User: Which surface of the target does the binder cover? The target is a glutaredoxin domain-containing protein from Bacillales, possibly just one domain of it, and the binder is a nanobody.

Target sequence: MKVQMLTKDGCPKCTQLKMFLEMGLGDKYKEDIEVIHKAEKPEKYDELVALHSLQTAPVLICGDEVLMNTDPMKAEEFLRTRLGK

Starting nanobody sequence: DVQLQESGGGSVQAGGSLTLSCTASGLTSNIDWAGWYRQAPGKERELIATIDDDGTAAYKDSVQGRFIITRDNTGDNTKSTVTLQMNRLKPEDTAVYYCNTINFSAKESTWGQGTRVTVSS

In silico complex, binder last:
Amino acid sequence: MKVQMLTKDGCPKCTQLKMFLEMGLGDKYKEDIEVIHKAEKPEKYDELVALHSLQTAPVLICGDEVLMNTDPMKAEEFLRTRLGK
Amino acid sequence: DVQLQESGGGSVQAGGSLTLSCTASGLTSNIDWAGWYRQAPGKERELIATIDDDGTAAYKDSVQGRFIITRDNTGDNTKSTVTLQMNRLKPEDTAVYYCNTINFSAKESTWGQGTRVTVSS
């Protein structure tokens, strides 16, 4: 999986991003995204937060590139331009 | 059942304007998010404009400044309308335009049948 998505419970924007990726994009990128949920993978989550100096959730990460403003249009652009589909 | 009806498509010369409407009926709850997509011949469907439940709009760069998405947020839970005003149309805007609506808490999503826009030079 080429893209990492950081997410957590109690996060309305995390829910909105997940639903957009599923219903707005038809799971086009499902196999390209590794979901890193704070409760399930806390060490990996915290490592990425520290590595990229993250302030919020959700976040999309591709290599060294980070999208912190994950509104649907920006998320689609981030995924399309980096995954080529 | 929720139904989406797109309308307002048609043929127009370059530089012209069209207004597309997406009317959702049979709703059980308000629309949280709506998006306009388009699919040009031989191309994949692309997201071009979005609007959320507070009326905040976002646009793909290719339409930014020319297209305006708006919505009716008033309290008739059985019907809601999302509108795409398309100005300064170019031949490359030729496509079938689709509306998609999502209610996040209800996990409901609906797609329209599409409305064709043809922009001739």

Advisor: It covers a mostly helical face, with the target's Gln16, Met19, Phe20, Met23 and Gly24 along one stretch and Pro72 and Met73 on another. Charged residues such as Lys28, Glu77 and Arg80 border this largely nonpolar patch. The nanobody reaches it with both CDR loops and framework, and is numbered sequentially along its chain. Every structure and binding effect here is computed, not measured.

User: What happens in the first round, with lysine 107 to glycine?

Advisor: It ranks about the same, so the starting design remains the incumbent. Lys107, in CDR3, rests against the target's Met19, while glycine only grazes Met19 and Met23. The lysine's contact appears dispensable.

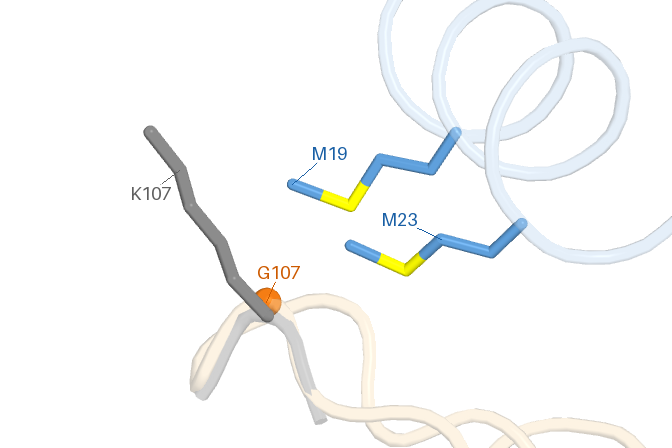
Lysine 107 to glycine near the target's Met19 and Met23, with the old side chain gray, the new one orange and target residues blue. The close-ups each come from a single predicted structure, whose polar contacts are dashed; a bond that most other predictions lack is treated as absent in the text.

User: And serine 109 to leucine?

Advisor: That ranks far worse. Ser109, also in CDR3, sits against the target's Met23, and with leucine there the complex has no reliable predicted arrangement. Leucine usually suits a methionine neighbor, so the likely problem is lack of room.

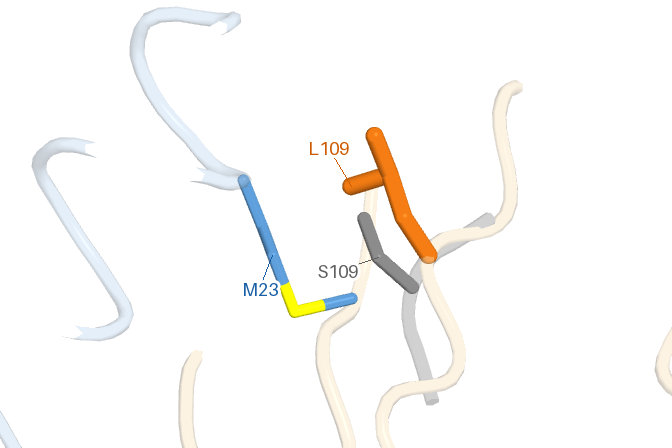
Serine 109 to leucine beside the target's Met23.

User: How about alanine 58 to glycine together with asparagine 100 to leucine?

Advisor: The pair ranks better and becomes the incumbent. In CDR2, Ala58 lies against the target's Met73, which glycine only brushes. In CDR3, leucine skims the target's Met23 and Gly24, as asparagine does. Elsewhere, the binder's Tyr37 settles against Gly24 and its Thr50 against Met73. The surfaces may fit more closely, but neither mutation can take the credit alone.

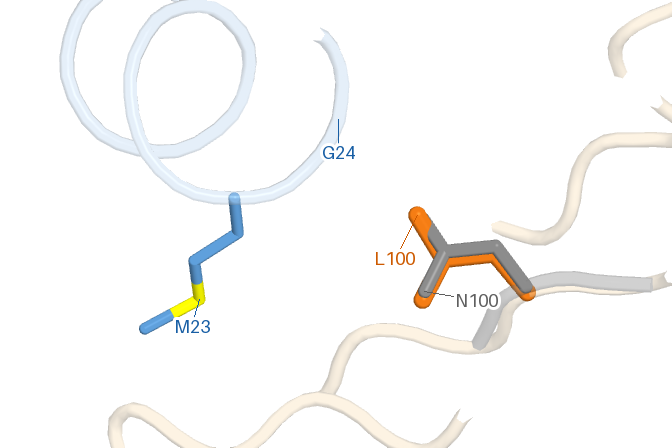
Asparagine 100 to leucine near the target's Met23 and Gly24.

User: What does serine 109 to isoleucine do?

Advisor: It is predicted to weaken binding sharply. Where serine nestles against the target's Met23, isoleucine leaves the binder without a dependable placement. Two differently branched bulky residues now give the same result, which supports a size limit.

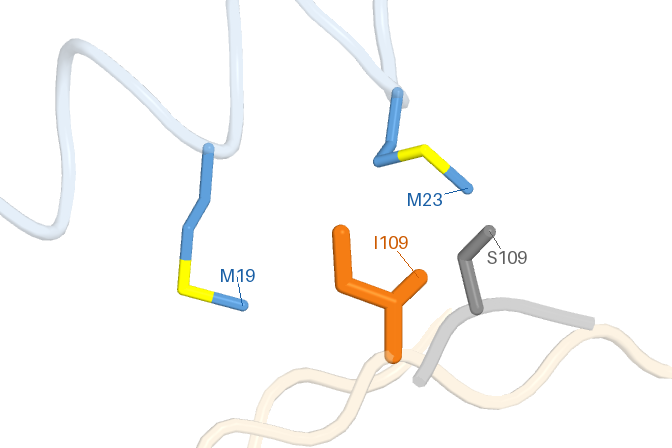
Serine 109 to isoleucine near the target's Met19 and Met23.

User: What about lysine 107 to leucine?

Advisor: The design ranks worse. Leucine leans on the target's Met19 just as lysine does, so the contacts don't explain the drop. Since glycine is tolerated, losing the charge is unlikely to be the whole reason.

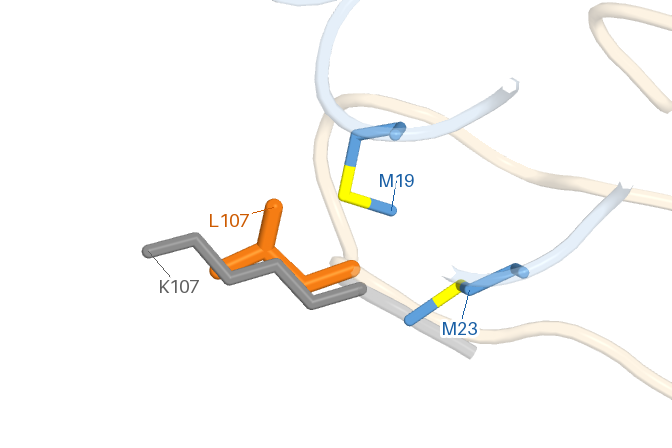
Lysine 107 to leucine near the target's Met19 and Met23.

User: How does tyrosine 59 to histidine fare?

Advisor: Its ranking is essentially unchanged, and the incumbent stays. Either ring at this CDR2 position only brushes the target's Met73. The binder's Leu47 gains contact with the target's Glu76, while Tyr37 loses its snug fit against Gly24 and Thr50 against Met73. These shifts may offset each other or matter little.

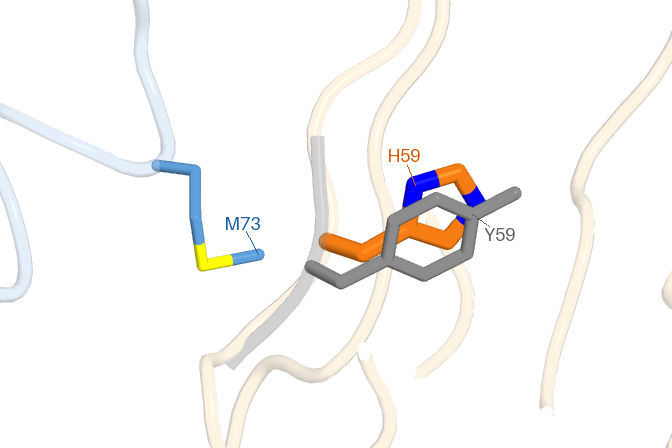
Tyrosine 59 to histidine near the target's Met73.

User: And serine 109 to threonine?

Advisor: Threonine ranks worse, though less severely than leucine or isoleucine. It keeps serine's hydroxyl and the contact with the target's Met23, but the binder's Tyr37 no longer sits snugly against Gly24. Even one extra methyl group seems to crowd this spot.

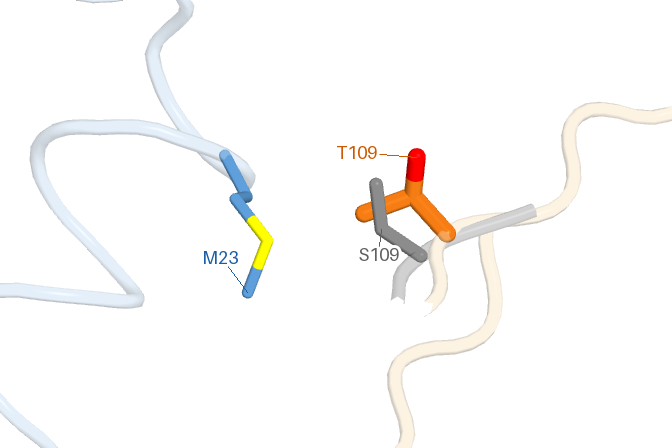
Serine 109 to threonine beside the target's Met23.

User: What comes of tryptophan 33 to arginine?

Advisor: Predicted binding weakens greatly. Trp33, in CDR1, lies against the target's Phe20 and Pro72, and with arginine no trustworthy complex emerges. A flexible, charged side chain is presumably a poor substitute for a broad aromatic surface against those nonpolar rings.

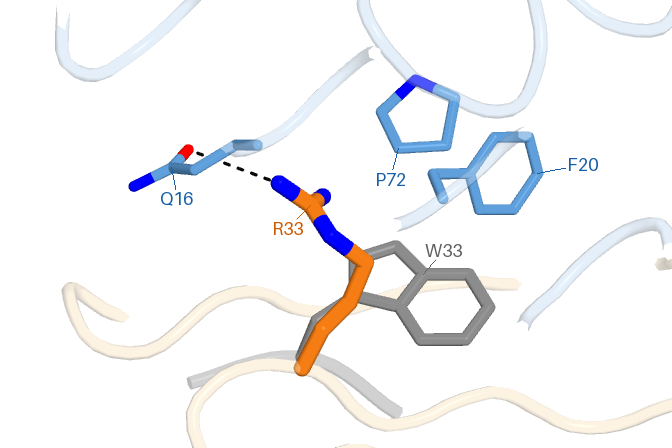
Tryptophan 33 to arginine near the target's Gln16, Phe20 and Pro72.

User: How about phenylalanine 104 to valine?

Advisor: This mutation is predicted to strengthen binding and is carried forward. Phe104, in CDR3, contacts the target's Gln16 and Met19, whereas valine fits against Pro12, Thr15 and Gln16. The binder's Trp33 now reaches Gln16, its Ile102 moves from Met23 to Met19 and Phe20, and its Lys107 eases off Met19. The binder's Asp61 also draws away from the target's similarly charged Glu77. The smaller side chain probably lets the loop seat differently along the helix.

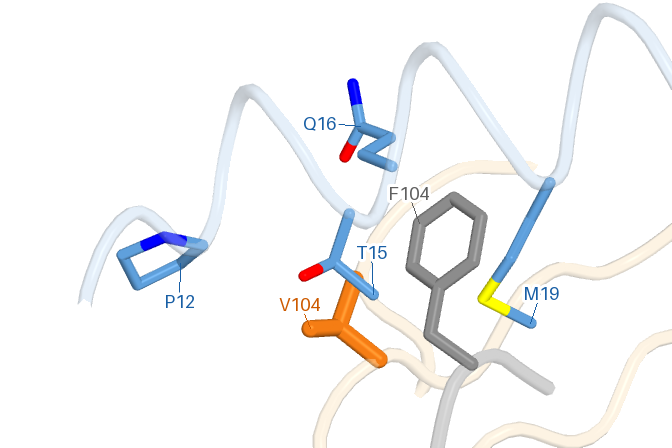
Phenylalanine 104 to valine among the target's Pro12, Thr15, Gln16 and Met19.

User: And isoleucine 102 to tryptophan?

Advisor: It ranks far below the incumbent. Tryptophan still contacts the target's Met19 and Phe20, but the binder's Val104 loses Pro12 and its Ser109 loses Met23. Negative charges also approach each other, with the binder's Asp52 near the target's Asp71 and Asp61 near Glu77. The large ring seems to push its neighbors out of place.

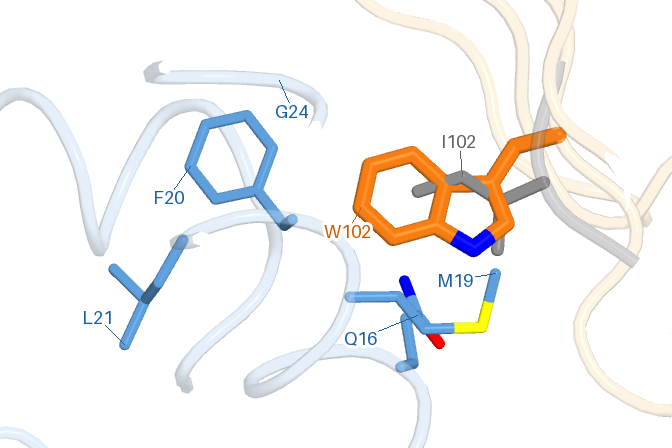
Isoleucine 102 to tryptophan near the target's Gln16, Met19, Phe20, Leu21 and Gly24.

User: What about leucine 100 to phenylalanine?

Advisor: The ranking holds level, so leucine stays. Phenylalanine presses against the target's Met23 and Gly24, which leucine only skims, and the binder's Trp111 gains contact with Gly24. There is apparently room here, but the added contact brings no predicted benefit.

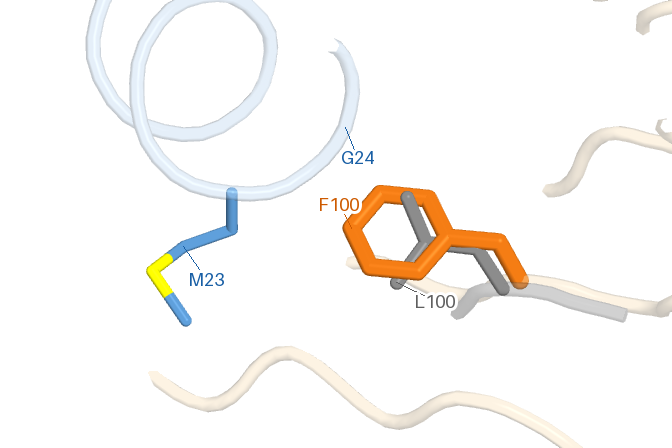
Leucine 100 to phenylalanine beside the target's Met23 and Gly24.

User: How does aspartate 32 to lysine turn out?

Advisor: Much weaker binding is predicted. Asp32, in CDR1, only grazes the target's Gln16, and lysine finds no lasting partner. The binder's Tyr37, Thr50 and Ile102 loosen from Gly24, Met73 and Phe20, respectively. Its Ile102 regains Met23, Val104 reaches Met19, and Asp61 nears the target's Glu77 again. The charge reversal may act indirectly, by disturbing the loop that carries Trp33.

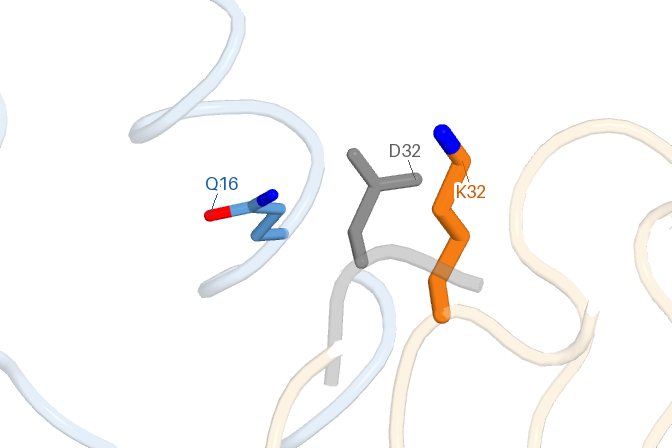
Aspartate 32 to lysine near the target's Gln16.

User: And threonine 28 to valine?

Advisor: This one ranks worse. Neither residue at this CDR1 position keeps in touch with the target, so the contacts offer no explanation. The lost hydroxyl might matter within the nanobody itself.

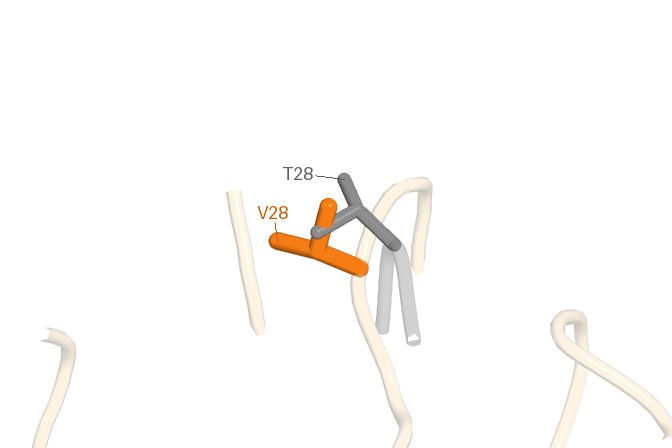
Threonine 28 to valine, with no target residue close enough to be drawn.

User: What does threonine 50 to aspartate do?

Advisor: It ranks better, giving a new incumbent. Thr50, in CDR2, rests on the target's Met73. Aspartate keeps that contact and adds a hydrogen bond to the Met73 backbone, where an amide NH would suit a carboxylate. The binder's Lys60 also forms a salt bridge with the target's Glu76. Together these plausibly outweigh the binder's Asp52 coming near the target's Asp71.

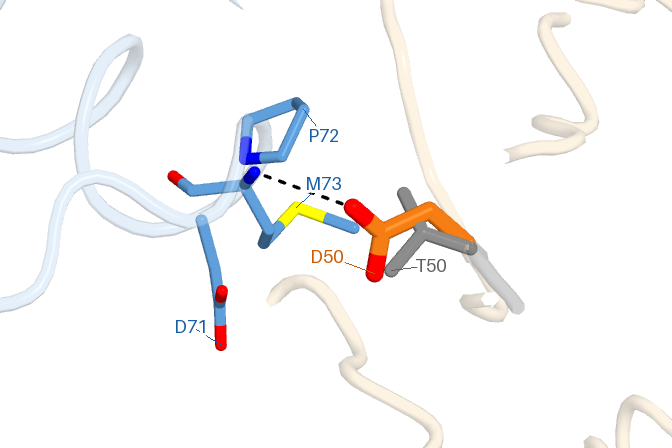
Threonine 50 to aspartate beside the target's Asp71, Pro72 and Met73.

User: How about tryptophan 33 to glycine with leucine 100 to isoleucine?

Advisor: The combination ranks far worse, and no convincing bound arrangement is predicted. Trp33 covers the target's Gln16, Phe20 and Pro72, while Leu100 only skims Met23 and Gly24. Removing the ring is the likelier cause, given the arginine result, but this round cannot separate the two mutations.

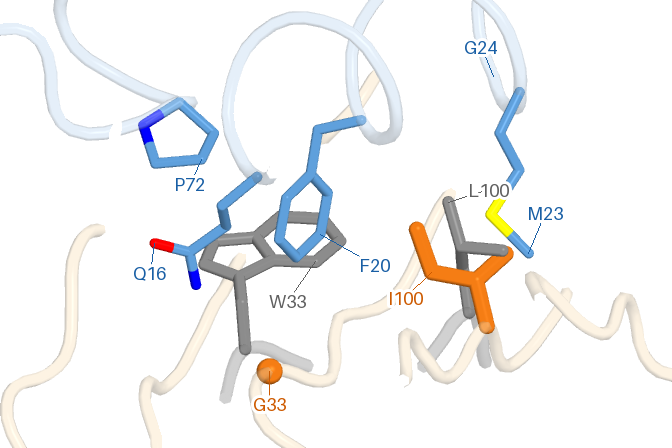
Tryptophan 33 to glycine and leucine 100 to isoleucine near the target's Gln16, Phe20, Met23, Gly24 and Pro72.

User: And lysine 107 to phenylalanine?

Advisor: Predicted binding hardly changes, and lysine is kept. In this incumbent Lys107 only brushes the target's Met19, while phenylalanine lies against Thr15. None of the replacements here helps, which suggests this position has little to offer.

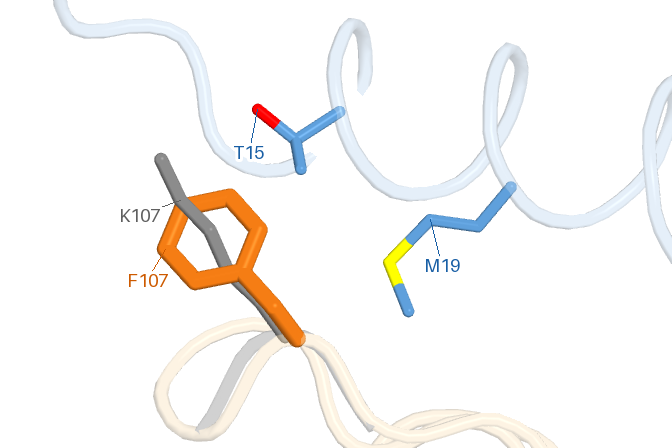
Lysine 107 to phenylalanine near the target's Thr15 and Met19.

User: What about tyrosine 59 to methionine?

Advisor: It ranks on a par with the incumbent, which stays. Methionine, like tyrosine, only grazes the target's Met73. The salt bridge from the binder's Lys60 to Glu76 disappears at no clear cost, hinting that the backbone hydrogen bond matters more to the gain from Asp50.

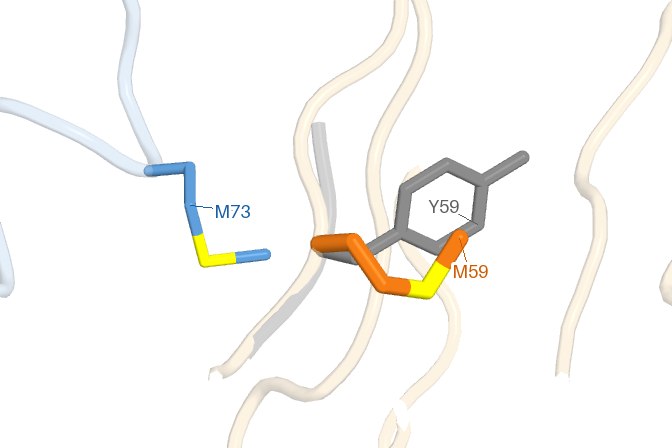
Tyrosine 59 to methionine near the target's Met73.

User: How do aspartate 32 to glutamate and tryptophan 33 to serine fare together?

Advisor: They are predicted to weaken binding. Glutamate brushes the target's Gln16, as aspartate does. Serine loses tryptophan's contact with Phe20 and only skims Gln16 and Pro72. The binder's Leu47 and Asp50 move against Pro72, but its Tyr37 loses the hydrogen bond to the Gly24 backbone. The complex survives without the ring here, perhaps because those neighbors partly fill the gap, though neither mutation's share is isolated.

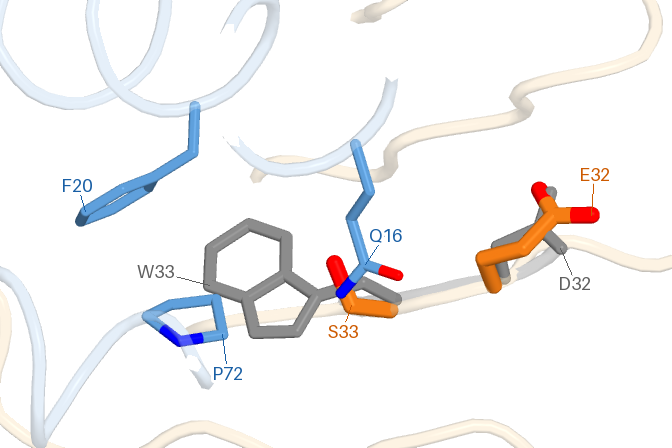
Tryptophan 33 to serine and aspartate 32 to glutamate near the target's Gln16, Phe20 and Pro72.

User: Which design stands best overall?

Advisor: The one carrying alanine 58 to glycine, asparagine 100 to leucine, phenylalanine 104 to valine and threonine 50 to aspartate. It ranks far better than the start and its interface is predicted with confidence, though whether it really binds is unknown.

Final nanobody sequence: DVQLQESGGGSVQAGGSLTLSCTASGLTSNIDWAGWYRQAPGKERELIADIDDDGTAGYKDSVQGRFIITRDNTGDNTKSTVTLQMNRLKPEDTAVYYCLTINVSAKESTWGQGTRVTVSS

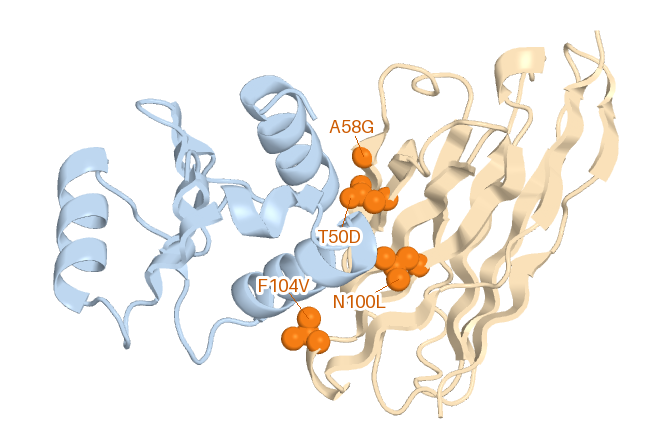
The whole final complex, with the target pale blue, the binder pale orange and side chains that differ from the start as orange spheres.

User: So what does this target want from a binder?

Advisor: The predictions favor closely fitted, mostly nonpolar cover for its helices. That means a broad aromatic at binder position 33 over the target's Gln16, Phe20 and Pro72, a medium aliphatic at 102 against Met19 and Phe20, a compact valine at 104 by Pro12, Thr15 and Gln16, and a small serine at 109 against Met23. Framework residues complete the cover, with Leu47 on Phe20 and Met73, and Trp111 on Met23. Gly58 and Leu100 are favored as a pair.

Among polar contacts, the predictions favor aspartate at 50, hydrogen bonded to the Met73 backbone. The binder's Tyr37 bond to the Gly24 backbone and its Glu44 salt bridge with Lys28 also persist in the best design, though neither residue is mutated.

They argue against enlarging 102 or 109, replacing Trp33, or putting lysine at 32, valine at 28 or leucine at 107. Extra contact at 100 or 107 earns nothing by itself, so fit appears to matter more than added bulk.